# Tuning an antibody against bovine FKBP2

The target is the FKBP-type domain of bovine FKBP2, a peptidyl-prolyl cis-trans isomerase. Its site is an aromatic pocket bordered by loops that carry charged and polar side chains.

Target sequence: GDVLHMHYTGKLEDGTEFDSSLPQNQPFVFSLGTGQVIKGWDQGLLGMCEGEKRKLVIPSELGYGERGAPPKIPGGATLVFEVELLKIE

Starting antibody Fv: VH: EVQLVQSGAEVKKPGSSVKVSCKASGYTLTDYLISWVRQAPGQGLEWMGVIDPEQDKINYAQKFQGRVTITADESTSTAYMELSSLRSEDTAVYYCARHSESNFEVLAYWGQGTLVTVSS VL: NFMLTQPHSVSESPGKTVTISCTRSSGSSGSSDFQWYQQRPGSAPTTVIYENNKRPSGVPDRFSGSIDSSSNSASLTISGLKTEDEADYYCQSTDILILLVVFGGGTKLTVL

In silico complex, binder last:
Amino acid sequence: GDVLHMHYTGKLEDGTEFDSSLPQNQPFVFSLGTGQVIKGWDQGLLGMCEGEKRKLVIPSELGYGERGAPPKIPGGATLVFEVELLKIE
Amino acid sequence: EVQLVQSGAEVKKPGSSVKVSCKASGYTLTDYLISWVRQAPGQGLEWMGVIDPEQDKINYAQKFQGRVTITADESTSTAYMELSSLRSEDTAVYYCARHSESNFEVLAYWGQGTLVTVSS
Amino acid sequence: NFMLTQPHSVSESPGKTVTISCTRSSGSSGSSDFQWYQQRPGSAPTTVIYENNKRPSGVPDRFSGSIDSSSNSASLTISGLKTEDEADYYCQSTDILILLVVFGGGTKLTVL
Repeated sequence: GDVLHMHYTGKLEDGTEFDSSLPQNQPFVFSLGTGQVIKGWDQGLLGMCEGEKRKLVIPSELGYGERGAPPKIPGGATLVFEVELLKIE
Repeated sequence: EVQLVQSGAEVKKPGSSVKVSCKASGYTLTDYLISWVRQAPGQGLEWMGVIDPEQDKINYAQKFQGRVTITADESTSTAYMELSSLRSEDTAVYYCARHSESNFEVLAYWGQGTLVTVSS
Repeated sequence: NFMLTQPHSVSESPGKTVTISCTRSSGSSGSSDFQWYQQRPGSAPTTVIYENNKRPSGVPDRFSGSIDSSSNSASLTISGLKTEDEADYYCQSTDILILLVVFGGGTKLTVL
């Protein structure tokens, strides 16, 4: 239920970047554990502290499933996120 | 061919609820996202929320959080949007829209719209 | 969450070229594409540009889209204006991480 302010970079397993908060230098703000984000984030971000950096490797069942989010994220994709927690509200 | 056919126009009193249906044909309902978008008279398009019927995952626009419920029924190939605690400001045409197969970001197919009028 | 800002209206003569801008606010979470929709009175919107600059089948090549990454903005350009182009135009972006769809406020195009 906490509101998190984060920077992130999301890549496919082969290193192809599909999304990042860094080019706009604008933190991504969302509520943890509420289903606002993919399951791999709701689970993988538990227990993070302000200033912490974490690498998440998310299997497709906790990401975008067999459908994906085309064209950027193919079906069945494993996702690699590098995240930095800036602030907890 | 892909078609989204919505339920007919409704007239509602303030404080009541409305449930608009969106019958999908020409594809399998659970294969694609469905968004709901409304448009008040003379105003722009306003996104209300989206459902991923395969994963039963839903996101609502913050403005409607707590008043809107979006559901999908695979067995009837129908999506629903229910808006509660209606006010006159909720008078609008309500659209369902299916996202593109090849581009997740695009609302490719639109229903015909359902006029909901809220008046005393 | 982010906002998309469009001019309220634009006008131009038949045969001329018009450009409609769309600026994404600094609150955006990443680099998502811009889509453009045309809406005539009494009708549902239809896609005229997707993925910044691609046209769906049936959309004339006089419709084109472009982006300017440095200003986080997109433009819809309609050349050879026809009276049938008179409509409302909306830009749209989606944040795929949270399934957030955002529309611009819309631009009324008048062809005089």

H: and L: mark heavy- and light-chain residues, target residues have no prefix, and numbering is sequential along each chain. Tyr8, Phe28, Trp41 and Phe81 line the pocket, with Arg67 and Lys72 on a neighbouring loop. All structures and outcomes here are computed, and none is confirmed by experiment. Each candidate is compared with the parent sequence, the best design so far.

## 1. H:p.Tyr32Trp and H:p.Asp52Tyr

H:Tyr32 grazes Arg67, and H:Asp52 forms a salt bridge with it. If this variant were made, would it lose grip on the target?

No, its predicted grip stays about the same, and the parent sequence is kept. H:Trp32 rests against Arg67 and H:Asp31 gains a salt bridge to it, perhaps offsetting the lost one.

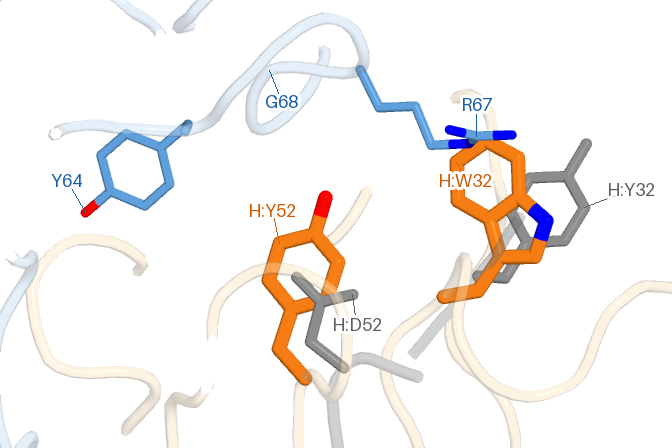
H:p.Tyr32Trp and H:p.Asp52Tyr beside Tyr64, Arg67 and Gly68, with old side chains gray, new ones orange and target residues blue. Throughout, dashed lines are the polar contacts of just the one model drawn; the text goes by what most predictions agree on, which may be fewer bonds.

## 2. H:p.Leu33Phe and H:p.Ser102Ala

H:Leu33 lightly touches Arg67, while H:Ser102 skims Pro70 and Pro71. Does this candidate show enhanced affinity over the parent sequence?

No, predicted affinity is diminished, so it is dropped. H:Phe33 presses on Arg67 and H:Ala102 still skims the prolines, which leaves the decline unexplained.

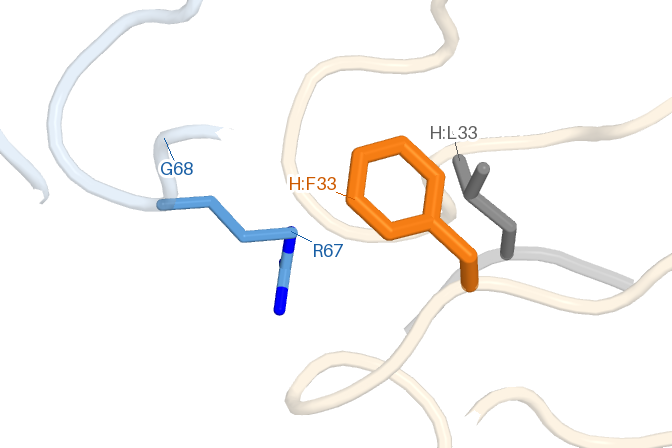
H:p.Leu33Phe beside Arg67 and Gly68.

## 3. H:p.Asp52Glu and L:p.Ile98Met

H:Asp52 pairs with Arg67, and L:Ile98 in CDR-L3 lies against Phe28 and Gln36. Say we engineer in both substitutions: gain, loss, or no real change in binding?

No real change is predicted, and neither is kept. H:Glu52 loses the salt bridge, but H:Asp31 again supplies one, and L:Met98 keeps the same neighbours.

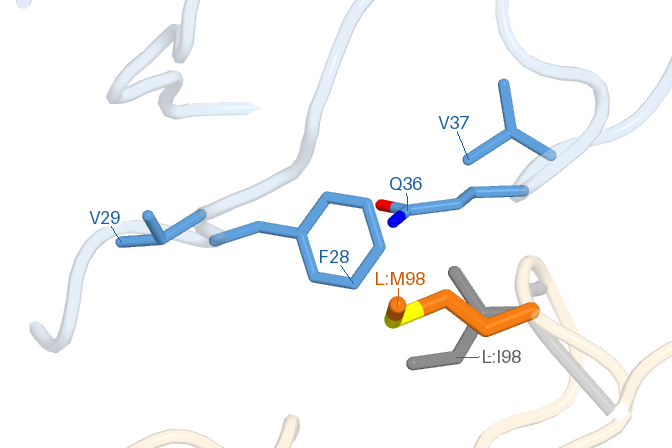
L:p.Ile98Met with Phe28, Val29, Gln36 and Val37.

## 4. L:p.Ile98Thr

Does replacing L:Ile98, against Phe28 and Gln36, with threonine improve complementarity?

Yes, predicted binding improves greatly, and this becomes the parent sequence. L:Thr98 keeps both contacts. L:Asn1 now reaches Phe28 and hydrogen-bonds to the Val29 backbone, while the L:Gly27 backbone bonds to Gln26. A smaller, more polar side chain may let the light chain settle closer to the pocket rim.

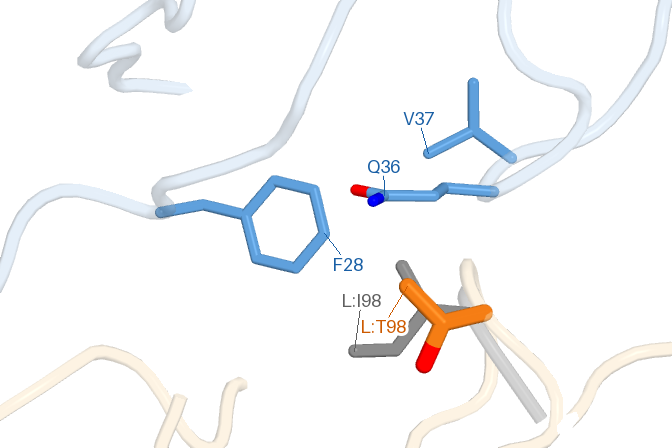
L:p.Ile98Thr with Phe28, Gln36 and Val37.

## 5. H:p.Asp52Tyr

If H:Asp52, the salt-bridge partner of Arg67, became tyrosine on its own, would the antibody lose grip?

No, its modelled grip is much the same, and the parent sequence stands. H:Tyr52 hydrogen-bonds to the Tyr64 backbone and H:Asp31 pairs with Arg67, suggesting that nearby acids can cover for one another.

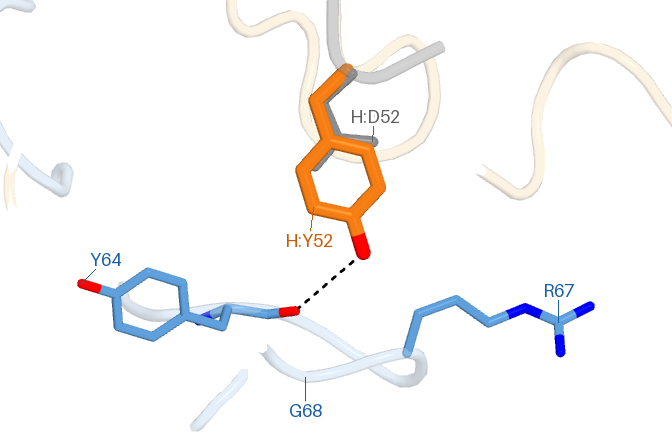
H:p.Asp52Tyr near Tyr64, Arg67 and Gly68.

## 6. H:p.Leu33Tyr and L:p.Leu97Met

H:Leu33 grazes Arg67, and L:Leu97 sits among Tyr8, Phe28, Trp41 and Phe81. Does this candidate show enhanced affinity?

No, computed affinity is comparable, and it is not retained. L:Met97 reaches the same rings, so the pocket seems to accept another hydrophobic side chain of similar size. H:Tyr33 lies against Arg67 and bonds to the Gly68 backbone, while L:Asn1 loses its rim contacts.

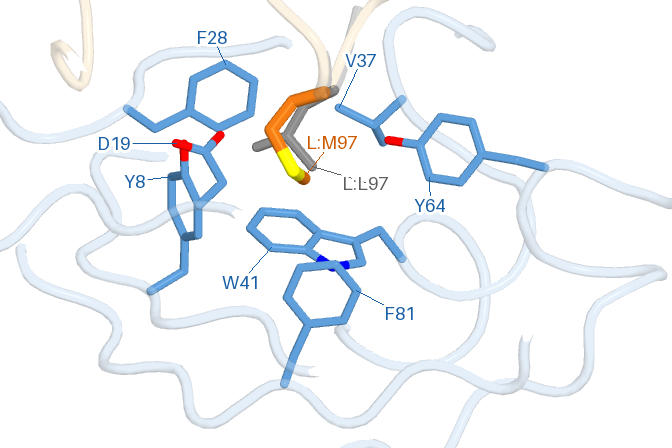
L:p.Leu97Met among Tyr8, Phe28, Trp41 and Phe81.

## 7. L:p.Gly27Met and L:p.Leu97Ser

The L:Gly27 backbone bonds to Gln26, and L:Leu97 fills the pocket. Say we build in this pair: gain, loss, or no real change?

A large predicted loss, and the pair is discarded. Of the pocket rings, L:Ser97 contacts only Phe28, and L:Met27 loses the Gln26 bond. Small, polar serine probably leaves the pocket underfilled, though either substitution may contribute.

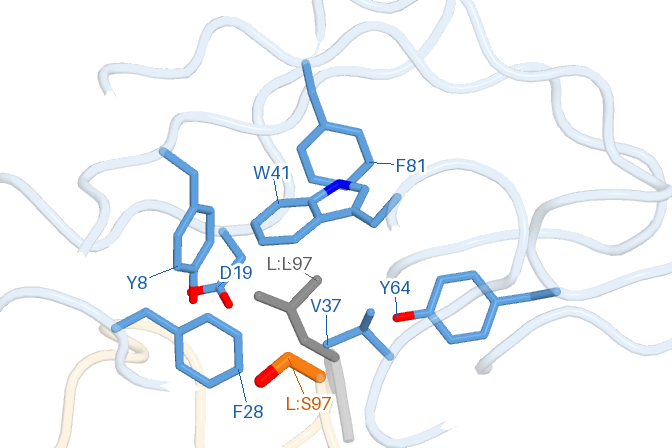
L:p.Leu97Ser among Tyr8, Phe28, Trp41 and Phe81.

## 8. L:p.Ser28Asn and L:p.Gly30Asn

In CDR-L1, L:Ser28 rests on Phe28 and the L:Gly30 backbone bonds to Gln24. Do asparagines here improve complementarity?

No, predicted binding worsens, so the parent sequence stays. L:Asn28 has no lasting contact, and L:Asn30 leans on Gln24 without the hydrogen bond. Glycine allows unusual backbone angles, which this loop may need.

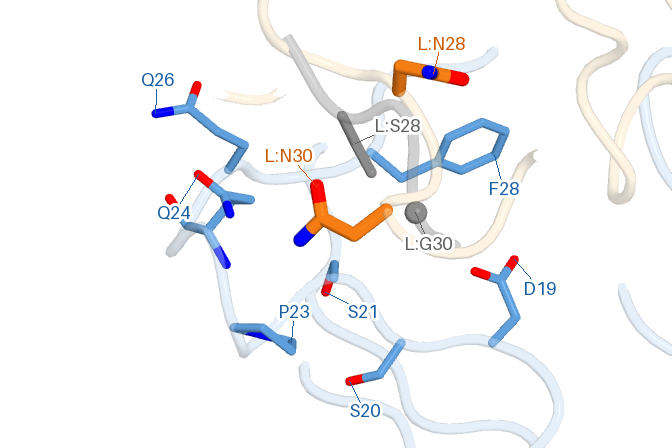
L:p.Ser28Asn and L:p.Gly30Asn near Gln24, Gln26 and Phe28.

## 9. H:p.Leu33Ile and H:p.Phe104Thr

H:Leu33 brushes Arg67, while H:Phe104 in CDR-H3 covers Ala69 and Pro70, sharing a backbone hydrogen bond with the latter. If this variant were made, would it lose grip?

No, its predicted grip tightens, and it becomes the parent sequence. H:Ile33 and H:Glu54 nestle against Arg67, and H:Gln55 meets Tyr64. H:Thr104 keeps the Ala69 contact and the backbone bond, so the ring appears dispensable. Neither substitution can be credited alone.

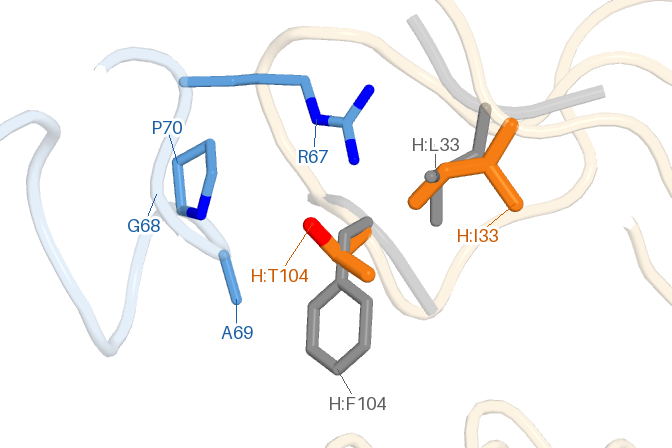
H:p.Leu33Ile and H:p.Phe104Thr along Arg67, Gly68, Ala69 and Pro70.

## 10. H:p.Ile33Leu and H:p.Lys57Glu

H:Ile33 contacts Arg67, and H:Lys57 in CDR-H2 only skims Gly35 through Ile38 in this parent sequence. Does the candidate show enhanced affinity?

No, predicted affinity is greatly diminished, and it is rejected. H:Glu57 gains a salt bridge to Lys39, but H:Leu33 eases off Arg67 and H:Asn59 loses its bond to the Gln36 backbone. An acid may sit poorly near that loop's carbonyls, although the return to leucine could share the blame.

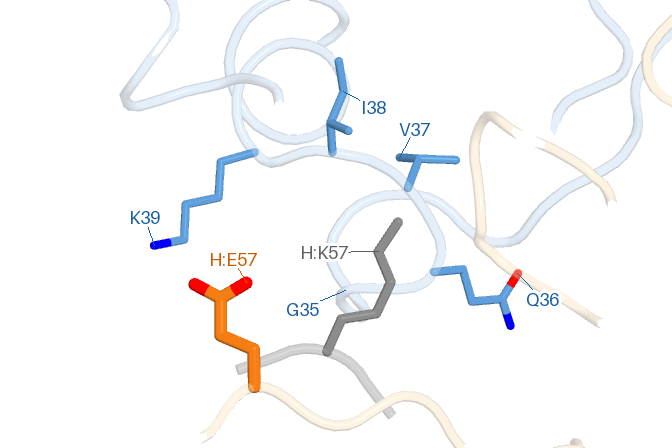
H:p.Lys57Glu beside Gly35 through Lys39.

## 11. H:p.Gln55Leu and H:p.Ser102Glu

H:Gln55 lies on Tyr64, and H:Ser102 grazes Pro70 and Pro71. Say we introduce both substitutions: gain, loss, or no real change?

A predicted gain, and both join the parent sequence. The new residues keep the same partners, so contacts alone do not explain it. Leucine may suit the Tyr64 ring better, and glutamate may complement the positively charged loop.

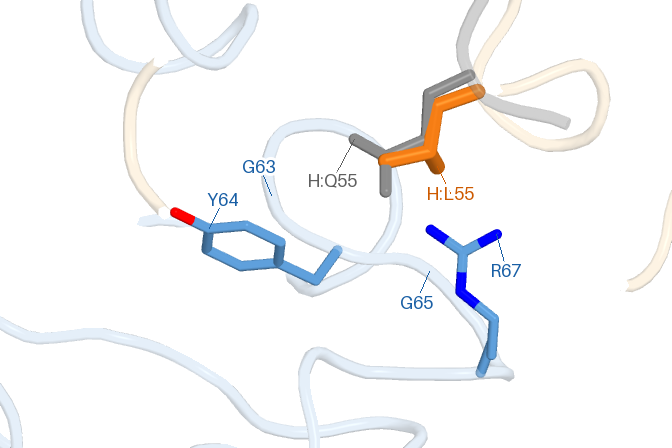
H:p.Gln55Leu near Gly63, Tyr64, Gly65 and Arg67.

## 12. L:p.Asp95Glu and L:p.Leu99His

L:Asp95 sits near the similarly charged Asp19, and L:Leu99 has no consistent target contact. Does this pair improve complementarity?

No, modelled binding worsens, and neither is kept. L:Glu95 meets Phe28, while L:His99 just reaches Tyr64 and Arg67. H:Lys57 loses the hydrogen bonds it makes in the current parent sequence to the backbone of Gly35, Gln36 and Val37, a possible cause.

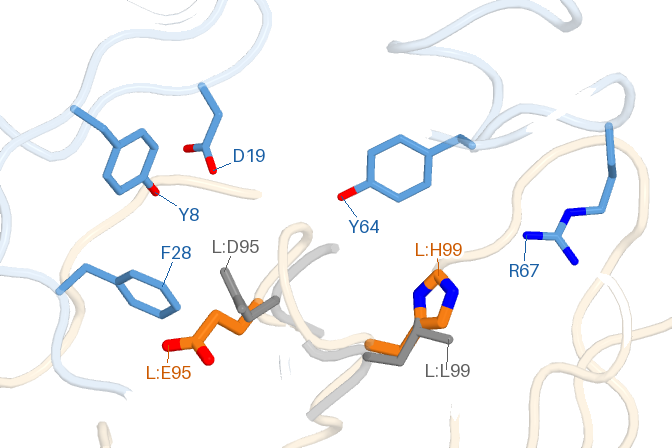
L:p.Asp95Glu and L:p.Leu99His with Asp19, Phe28, Tyr64 and Arg67.

## 13. L:p.Ser28Asn

L:Ser28 now rests against Gln26 and Phe28. If it alone became asparagine, would the antibody lose grip?

No, its expected grip is about the same, and the parent sequence remains. L:Asn28 keeps both contacts, adds Ser21 and hydrogen-bonds to Tyr8. This points to L:p.Gly30Asn as the likelier problem in candidate 8, though the backgrounds differ.

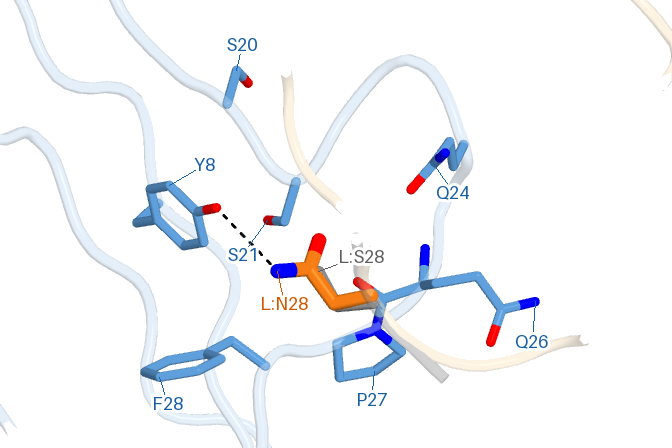
L:p.Ser28Asn with Tyr8, Ser21, Gln26 and Phe28.

## 14. L:p.Ser31Tyr and L:p.Asp33Tyr

L:Ser31 hydrogen-bonds with Asp19, Ser20 and Lys72, and L:Asp33 forms a salt bridge with Lys72. Do tyrosines here enhance affinity?

No, computed affinity is diminished, so they are dropped. L:Tyr31 spreads over Glu17 through Ser20, and L:Tyr33 lies against Pro71 and Lys72. The added packing apparently fails to repay the lost polar contacts, including that salt bridge and the one from H:Glu54 to Arg67.

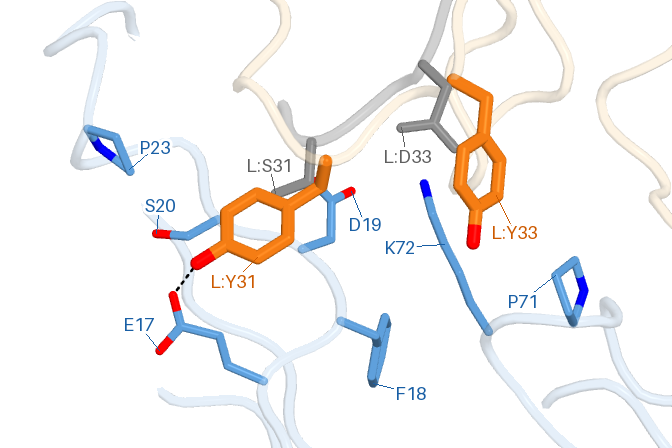
L:p.Ser31Tyr and L:p.Asp33Tyr near Glu17 through Ser20, Pro71 and Lys72.

## 15. L:p.Gly30Lys

L:Gly30 bonds to Gln24 through its backbone. Say we put lysine there: gain, loss, or no real change?

A predicted loss, so glycine stays. L:Lys30 lies against Pro23 and Gln24 but gives up the hydrogen bond, as asparagine does, and H:Lys57 loses its bonds to the target backbone. A side chain here may distort the loop.

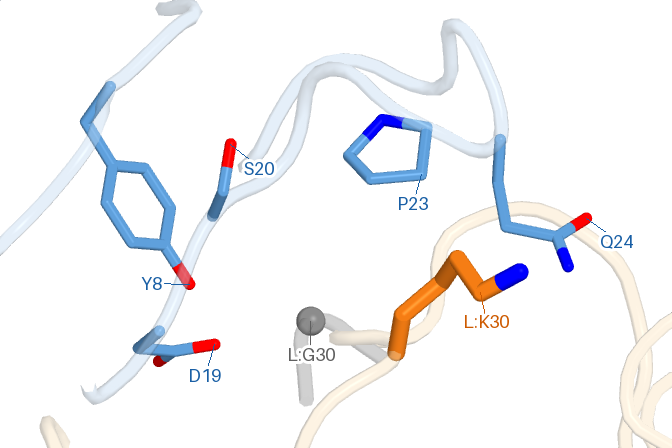
L:p.Gly30Lys near Asp19, Ser20, Pro23 and Gln24.

## 16. L:p.Ser29His

L:Ser29 makes only glancing contact with Gln24. Does histidine improve complementarity?

No, predicted binding worsens, and serine is retained. L:His29 bonds to Tyr8 and touches Gln26 and Phe28, yet the H:Lys57 bonds disappear again. Extra bulk on this rim may shift the whole antibody.

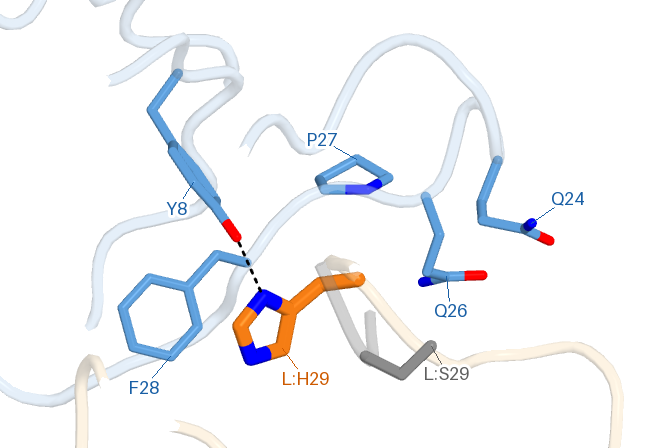
L:p.Ser29His with Tyr8, Gln24, Gln26 and Phe28.

## 17. L:p.Ser29Ile

If L:Ser29, which grazes Gln24, became isoleucine, would the antibody lose grip?

Yes, its predicted grip loosens sharply, and the parent sequence is kept. L:Ile29 still only grazes Gln24, and H:Lys57 loses its backbone partners. Local contacts do not explain so large a drop, but serine may help shape CDR-L1.

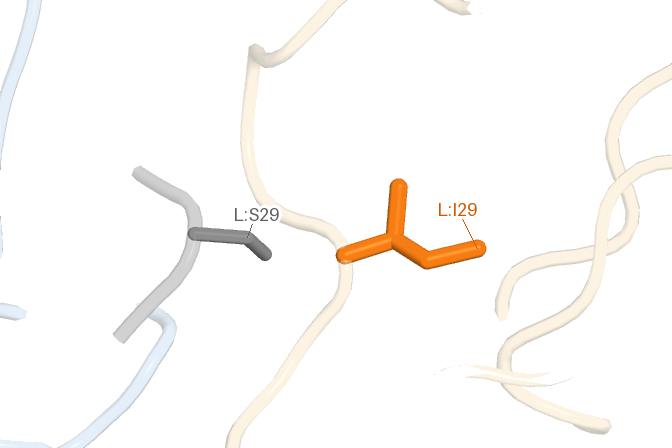
L:p.Ser29Ile, with the old binder laid onto the new pose and no target residue close enough to draw.

## What does this target want from a binder?

The best design is candidate 11, predicted to bind far better than the start. It carries H:p.Leu33Ile, H:p.Gln55Leu, H:p.Ser102Glu, H:p.Phe104Thr and L:p.Ile98Thr.

Final sequence: VH: EVQLVQSGAEVKKPGSSVKVSCKASGYTLTDYIISWVRQAPGQGLEWMGVIDPELDKINYAQKFQGRVTITADESTSTAYMELSSLRSEDTAVYYCARHSEENTEVLAYWGQGTLVTVSS VL: NFMLTQPHSVSESPGKTVTISCTRSSGSSGSSDFQWYQQRPGSAPTTVIYENNKRPSGVPDRFSGSIDSSSNSASLTISGLKTEDEADYYCQSTDILTLLVVFGGGTKLTVL

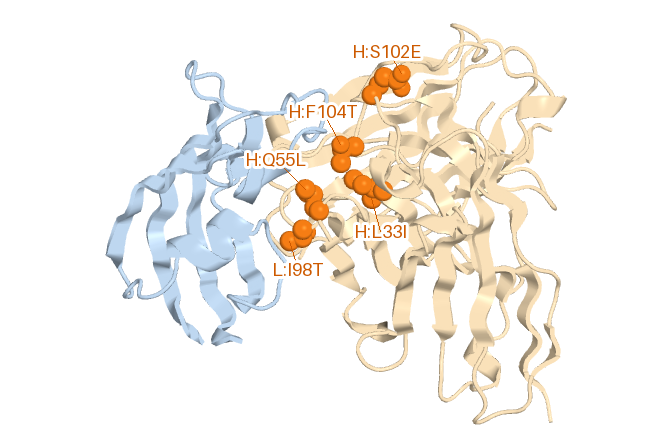
The final complex, with the target pale blue, the binder pale orange and side chains that differ from the start as orange spheres.

The predictions favor a hydrophobic side chain at L:97, leucine or methionine, in the aromatic pocket. Beside it they favor small, polar L:Thr98, the only gain traced to a single substitution.

Around the pocket, they favor acids facing the basic loop: H:Glu54 and the replaceable H:Asp52 at Arg67, and L:Asp33 and H:Glu105 at Lys72. H:Lys57 donates hydrogen bonds to the backbone from Gly35 to Val37. Aliphatic H:Ile33 on Arg67 and H:Leu55 on Tyr64 are favored in their tested pairings with H:Thr104 and H:Glu102, respectively.

The predictions argue against bulk at L:29 and against replacing L:Gly30. On the evidence of paired substitutions, they also disfavor serine in the pocket, an acid at H:57, and tyrosines at L:31 and L:33. Above all, they discourage adding contacts at the rim when the price is existing hydrogen bonds elsewhere.